The target is an amino acid-binding protein from Eggerthellaceae.

Target sequence: MISQLTVFLENREGRLASAIRTIAEAGINMQAMFLADTKDFGILRIFCDTPEKACRILREADYQAKLIDVVAVKVPNVPGSLSKLFDYLDDKDINVEYAHCFMVGDHAIDILKVADPALDVKLAAEGFEVCKPEDVYALD

Starting nanobody, numbered sequentially along the chain: EVKLVESGGGLVQPGGSLRLSCAASGSTEPWVLMGWYRQTPGKQRDLVADIFIDGVTDYGDSVKGRFTISRDNTKNTVYLQMNSLKPEDTAVYYCYGWSSSGNEYWGQGTQVTVSS

The predicted pose of the binder on its target:
Amino acid sequence: MISQLTVFLENREGRLASAIRTIAEAGINMQAMFLADTKDFGILRIFCDTPEKACRILREADYQAKLIDVVAVKVPNVPGSLSKLFDYLDDKDINVEYAHCFMVGDHAIDILKVADPALDVKLAAEGFEVCKPEDVYALD
Amino acid sequence: EVKLVESGGGLVQPGGSLRLSCAASGSTEPWVLMGWYRQTPGKQRDLVADIFIDGVTDYGDSVKGRFTISRDNTKNTVYLQMNSLKPEDTAVYYCYGWSSSGNEYWGQGTQVTVSS
Repeated sequence: MISQLTVFLENREGRLASAIRTIAEAGINMQAMFLADTKDFGILRIFCDTPEKACRILREADYQAKLIDVVAVKVPNVPGSLSKLFDYLDDKDINVEYAHCFMVGDHAIDILKVADPALDVKLAAEGFEVCKPEDVYALD
Repeated sequence: EVKLVESGGGLVQPGGSLRLSCAASGSTEPWVLMGWYRQTPGKQRDLVADIFIDGVTDYGDSVKGRFTISRDNTKNTVYLQMNSLKPEDTAVYYCYGWSSSGNEYWGQGTQVTVSS
């Protein structure tokens, strides 16, 4: 599994922009983000190449932030590839707490938050290309 | 004014189960995050499990598959169902949370002892 950054945002002007600026000023490349926003607050989820550094920097800047384990699946950028993945998840009655997808070159990366600690192994056994930390993180 | 109150700790045999509860008082707004850490003597507190207001969960590696966290937002209460308990689960369990204003709070802790 890989780590995805989760950040709590009060619904105040400039709070989202300030969090993003803090990450950018630290030289961290954000590959994708998702904002779940309500009237009273937002929950920002970030996929980046240095999630531990990003989490530390945000906490030092007085943001409430933590890392959450997720599964990342690489799918070809062709019609039906994403549907195949979600048909499998539905057929197996796998509860996905959230999912989002973003494009990298000629393929997509699909992020899945699930309770099953073995989903990455199960997907790999079914022939899906599951990302490892070394596939997505910037290693020193 | 704002506090977290744990209950449900105690002594249990290996392989047994316990259910911990933690209620937040002094605030009418649902908390953003509620959960549990545990501490054995001489060690730092370790994450057991937590749950965001939107239902997203996180578990410590040693408890995955054995423990289940849940919450009741109408009561500002978090629950931890602990199954298949091992002697290594013996610790003081602290309730933990982020209020809607972003402040961190800790409970006083409840002892869980797993022994034959």

Every structure and binding outcome here is computed rather than measured.

How does F52->Y/D54->Q/G102->E compare with the starting nanobody? The binder's F52 rests against the target's T6, K66 and I68, its D54 forms a salt bridge with target R45, and its G102 backbone hydrogen-bonds to target Q64. The mutant is predicted to fall far short, with no reliable binding mode. Neutral glutamine cannot keep the salt bridge, but any of the three mutations could be responsible.

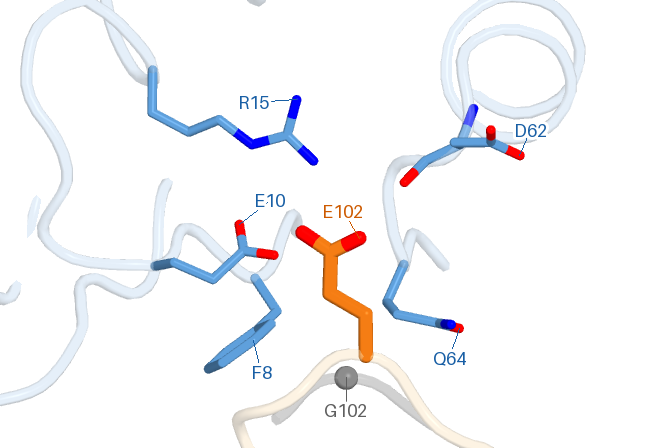
G102->E laid onto the starting pose near target E10, R15 and Q64, with the old side chain gray, the new one orange and target residues blue. These views use one predicted model apiece and draw its polar contacts as dashes; some don't hold up in repeat predictions, and the text doesn't count them.

Could V56->G/G102->R give the binder a tighter hold? V56, in CDR2, sits against the target's Y98 and K113, while G102 makes CDR3's backbone bond to target Q64. No, the predicted hold is looser, and the binder's placement becomes uncertain. Glycine removes the valine's packing surface, and arginine may restrict a backbone that needs glycine's flexibility.

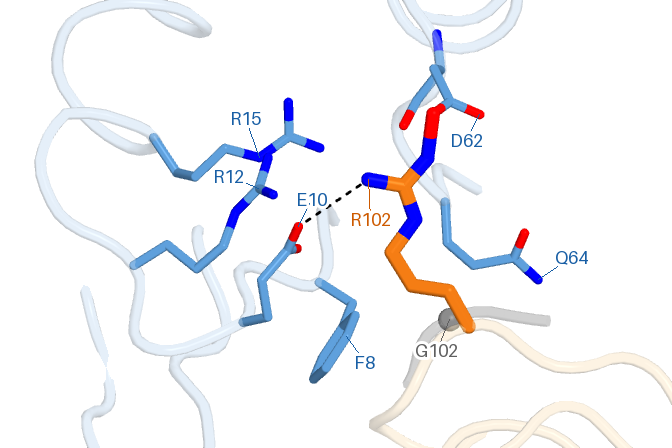
G102->R with target E10, R12, D62 and Q64.

Is D50->T/F52->Y/G102->M worth pursuing? The binder's D50 pairs with target K66, F52 leans on that same lysine, and G102 bonds to target Q64. No, it is expected to bind far worse, and no convincing complex emerges. Threonine gives up the charge facing K66, though this mutant shares F52->Y and the loss of G102 with the first, so the cause is ambiguous.

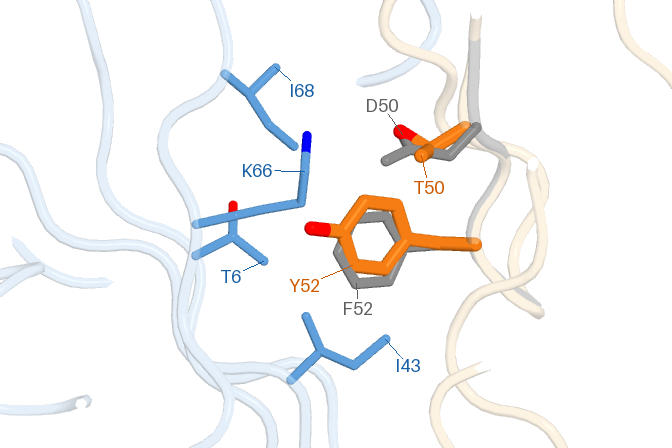
F52->Y and D50->T laid onto the starting pose, with target T6, K66 and I68.

Is it true that V56->Y/E104->D would impair recognition? V56 nestles against target Y98 and K113, while E104, in CDR3, only grazes target Q64. True: recognition is predicted to suffer, with no dependable pose. Shortening a peripheral acid seems mild, so the likelier problem is a large ring where a compact valine fit.

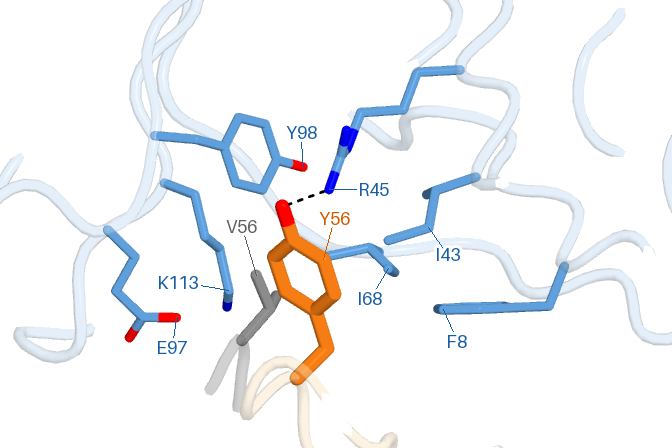
V56->Y among target I68, E97, Y98 and K113.

Does I53->V/G55->S raise, lower or preserve binding? Both sit in CDR2, where I53 lies against target F41 and G55 just brushes target E97. Predicted binding is roughly preserved, and the starting design remains the current lead. V53 still meets F41 and S55 stays at the margin, which suggests that both positions tolerate modest changes.

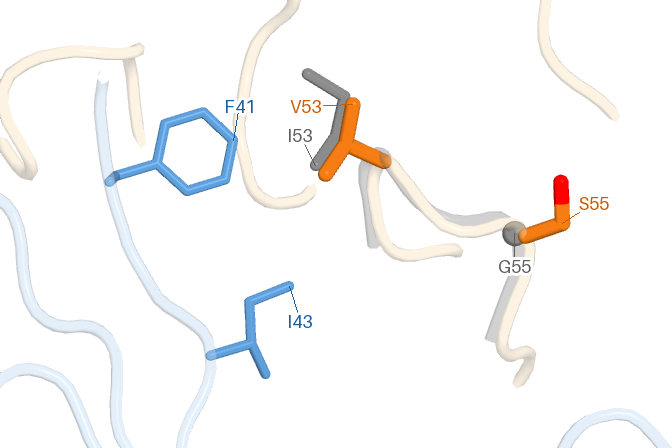
I53->V and G55->S with target F41 and I43.

How does V32->L/G55->S/E104->K measure up? V32, in CDR1, contacts the ring of target F8, while G55 and E104 skim target E97 and Q64, respectively. It probably underperforms the current lead, and its position on the target is unresolved. Since G55->S was tolerated in the previous mutant, suspicion falls on the longer leucine crowding F8 or on the charge reversal at 104.

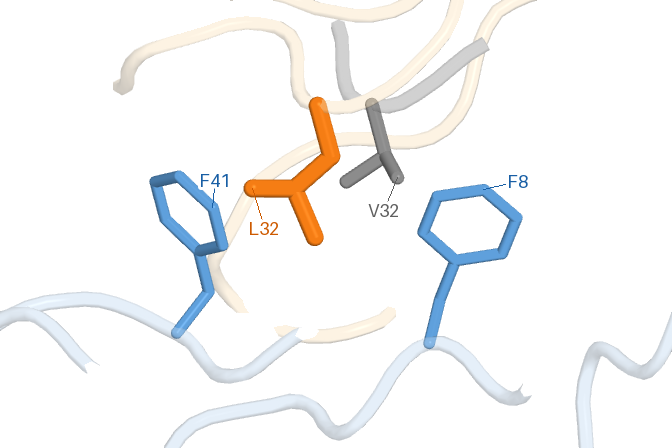
V32->L beside target F8 and F41.

Could F52->I/G55->Y tighten the grip? F52 spans the target's T6, K66 and I68, and G55 has only a glancing contact with target E97. Yes, the modelled grip is tighter, and this mutant becomes the current lead.

I52 packs against target F8 instead, while Y55 still hardly reaches E97. Elsewhere, the binder's L33 meets target K66, and the S99 backbone hydrogen-bonds to target Q64 as W98 and G102 lose their bonds to it. A smaller residue at 52 may let the loops settle differently, although the tyrosine could also contribute.

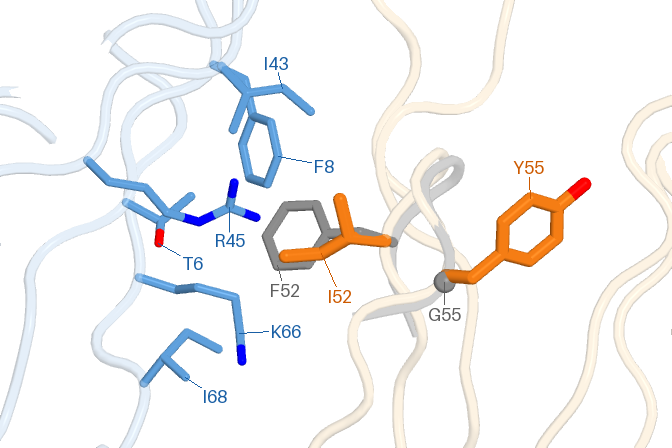
F52->I and G55->Y with target T6, F8, K66 and I68.

Is D50->Y a promising next step? In the current lead, D50 still forms its CDR2 salt bridge with target K66. No, predicted binding is far worse, with no credible pose. Tyrosine both removes the negative charge and adds a bulky ring, and either could disturb the fit around the lysine.

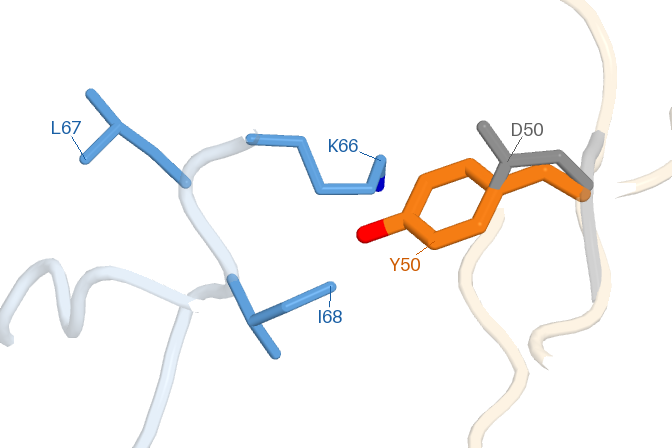
D50->Y laid onto the lead's pose, with target K66, L67 and I68.

Would D50->G impair recognition? This mutation removes the side chain that pairs with target K66. Yes, recognition is predicted to be severely impaired, and the binder finds no clear place to sit. Glycine adds no bulk, so crowding cannot explain both this result and the tyrosine's. The missing carboxylate can.

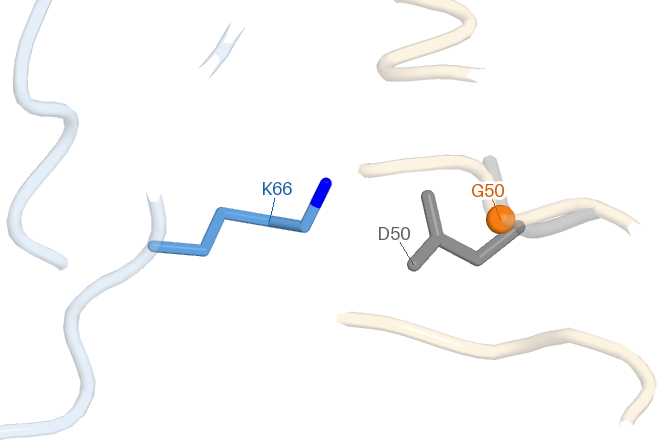
D50->G laid onto the lead's pose, facing target K66.

What does W98->D/S100->N/S101->N do to binding? In CDR3, W98 lies across target F8, Q64 and A65, and the two serines sit at the fringe of target E10. It sharply lowers predicted binding and leaves the pose uncertain. Trading a broad aromatic surface for a small acid beside F8 is the likeliest cause, though the asparagines cannot be cleared.

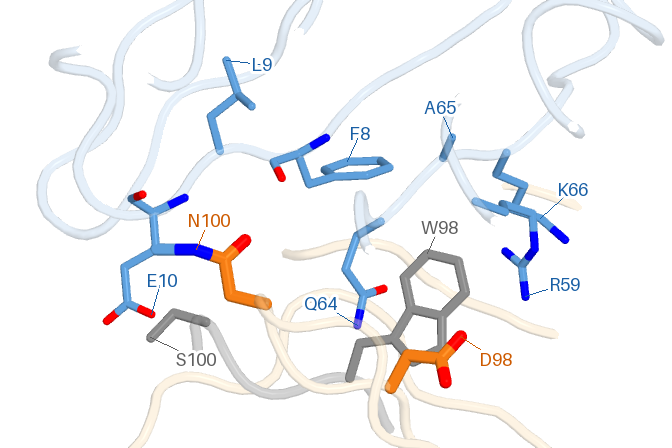
W98->D and S100->N with target F8, E10, Q64 and A65.

How does D54->W fare against the current lead? D54 is the CDR2 acid that pairs with target R45. The mutant probably does far worse, and no trustworthy complex forms in the prediction. Tryptophan cannot supply the arginine's countercharge, and its large ring may also be hard to accommodate.

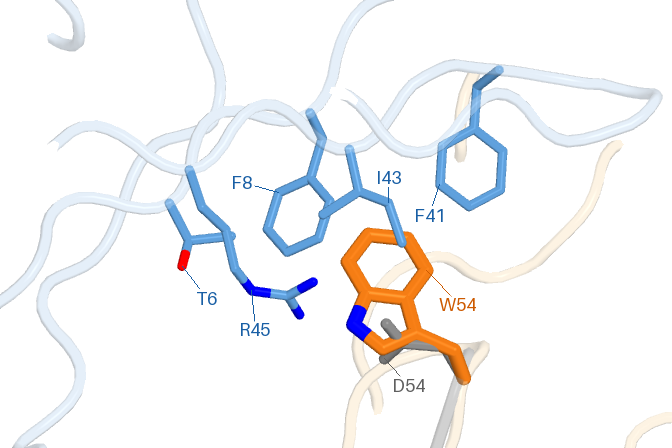
D54->W laid onto the lead's pose, near target F41, I43 and R45.

Could D54->M/V56->A/W98->P strengthen the hold? These binder residues engage three target patches: D54 meets R45, V56 meets Y98 and K113, and W98 covers F8, Q64 and A65. No, the computed hold is far looser, without a well-defined pose. The mutant sheds a charge and two packing surfaces, and proline constrains the CDR3 backbone, so the blame cannot be divided.

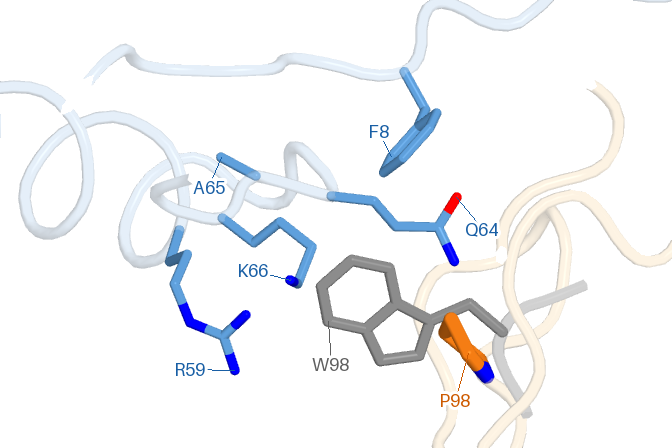
W98->P laid onto the lead's pose, with target F8, Q64 and A65.

Is D50->N worth taking further? It swaps the aspartate paired with target K66 for its amide. No, it is expected to bind far worse, again with no settled pose. Asparagine has nearly the same shape and can still hydrogen-bond, so this is the clearest sign that position 50 needs the charge itself.

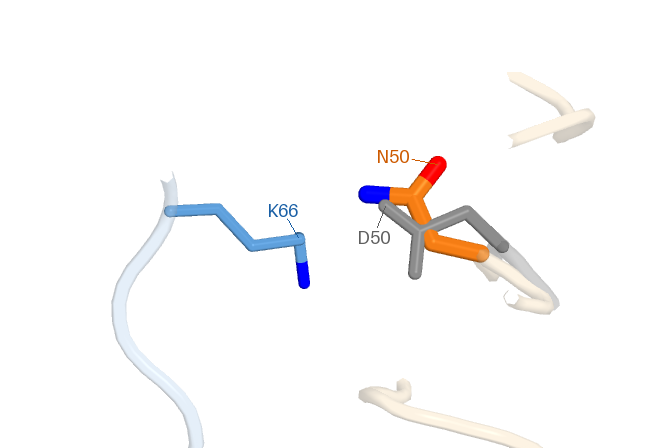
D50->N laid onto the lead's pose, opposite target K66.

Is it true that I52->T would harm recognition? The binder's I52 packs against target F8. Not true: predicted recognition improves, and T52 joins Y55 in the current lead. Threonine keeps the F8 contact, while the binder's T57 gains packing with target E97 and its D58 with target I68. This smaller, more polar side chain may let CDR2 sit closer to the target.

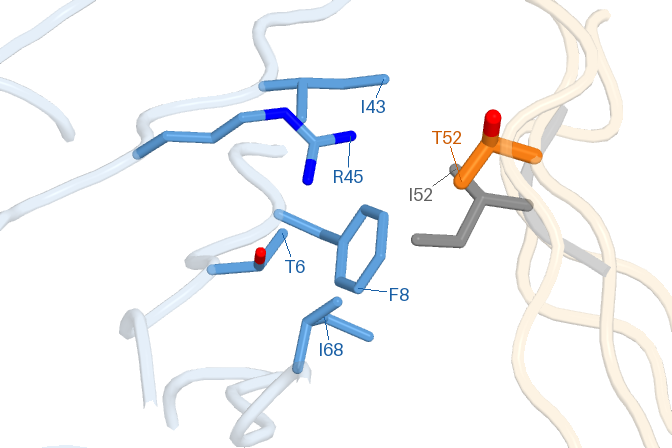
I52->T with target T6, F8, I43 and R45.

Does D54->G raise, lower or preserve binding? In the current lead, D54 makes only a faint contact with target I43. The mutation greatly lowers predicted binding, and no reliable pose remains. That faint contact does not explain the loss. The aspartate may still attract nearby target R45 or help shape CDR2, either of which would fit the other results at 54.

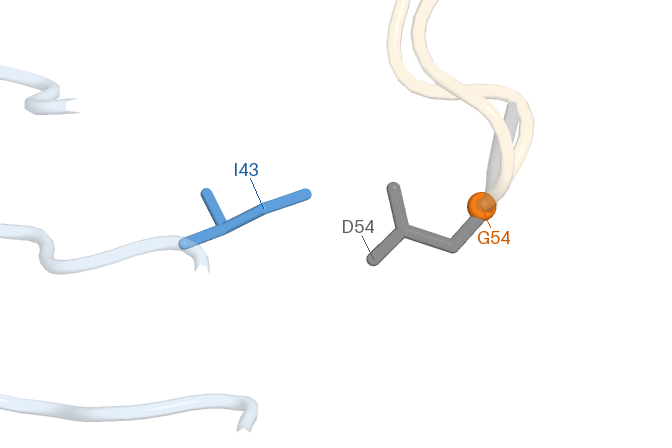
D54->G laid onto the lead's pose, beside target I43.

How does T52->E/I53->E/E104->D compare with the current lead? T52 rests on target F8, I53 rests on target F41, and E104 is at the edge of target Q64. It probably outperforms the lead, and all three mutations are kept.

E52 packs against target F8 and I43 and forms a salt bridge with R45. E53 retains the F41 contact, D104 stays peripheral, and the binder's D58 loses its packing with target I68. Glutamate plausibly suits position 52 because its carbon stem can lie on hydrophobic residues while its tip reaches the arginine, but no mutant isolates that effect.

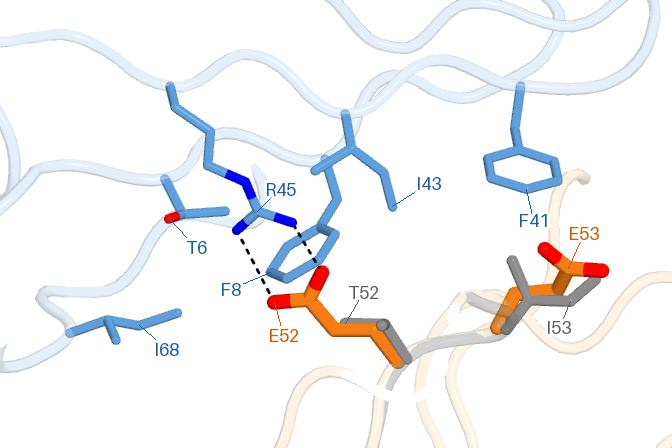
T52->E and I53->E with target F8, F41, I43 and R45.

This mutant is the best design overall. It carries F52->E/I53->E/G55->Y/E104->D relative to the start, is predicted to bind far better, and has a confidently modelled interface.

Final sequence: EVKLVESGGGLVQPGGSLRLSCAASGSTEPWVLMGWYRQTPGKQRDLVADIEEDYVTDYGDSVKGRFTISRDNTKNTVYLQMNSLKPEDTAVYYCYGWSSSGNDYWGQGTQVTVSS

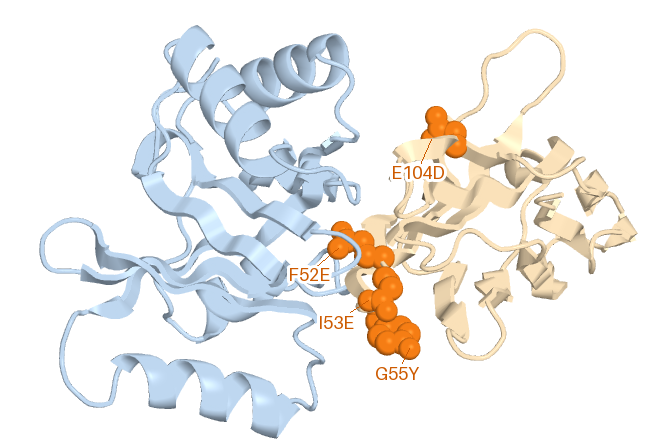
The final complex, with the target pale blue, the binder pale orange and side chains that differ from the start as orange spheres.

The predictions favor a binder that combines acidic CDR2 side chains with packing around the target's F8 and F41. In the final model, the binder's D50 and D58 pair with target K66, and E52 and D54 pair with target R45. The aspartates at 50 and 54 have the strongest support, since every single replacement tried at either position is predicted to bind far worse.

The binder's V32, L33, E52 and W98 gather around target F8, while P30, V32 and E53 meet target F41. A compact V56 fits against target Y98 and K113, and T57 hydrogen-bonds to target E97 and K113. At the edges, the binder's Y96 bonds to target Q64, its S100 backbone bonds to that of target N11, and its framework K64 pairs with target D69.

Position 52 appears to favor a nonaromatic side chain that reaches F8, ideally with an acidic tip for R45, while 53 and 55 accept some variety. Above all, the predictions argue against removing the charge at 50 or 54. They also discourage replacing V32, V56, W98 or G102, though those positions were only changed alongside others.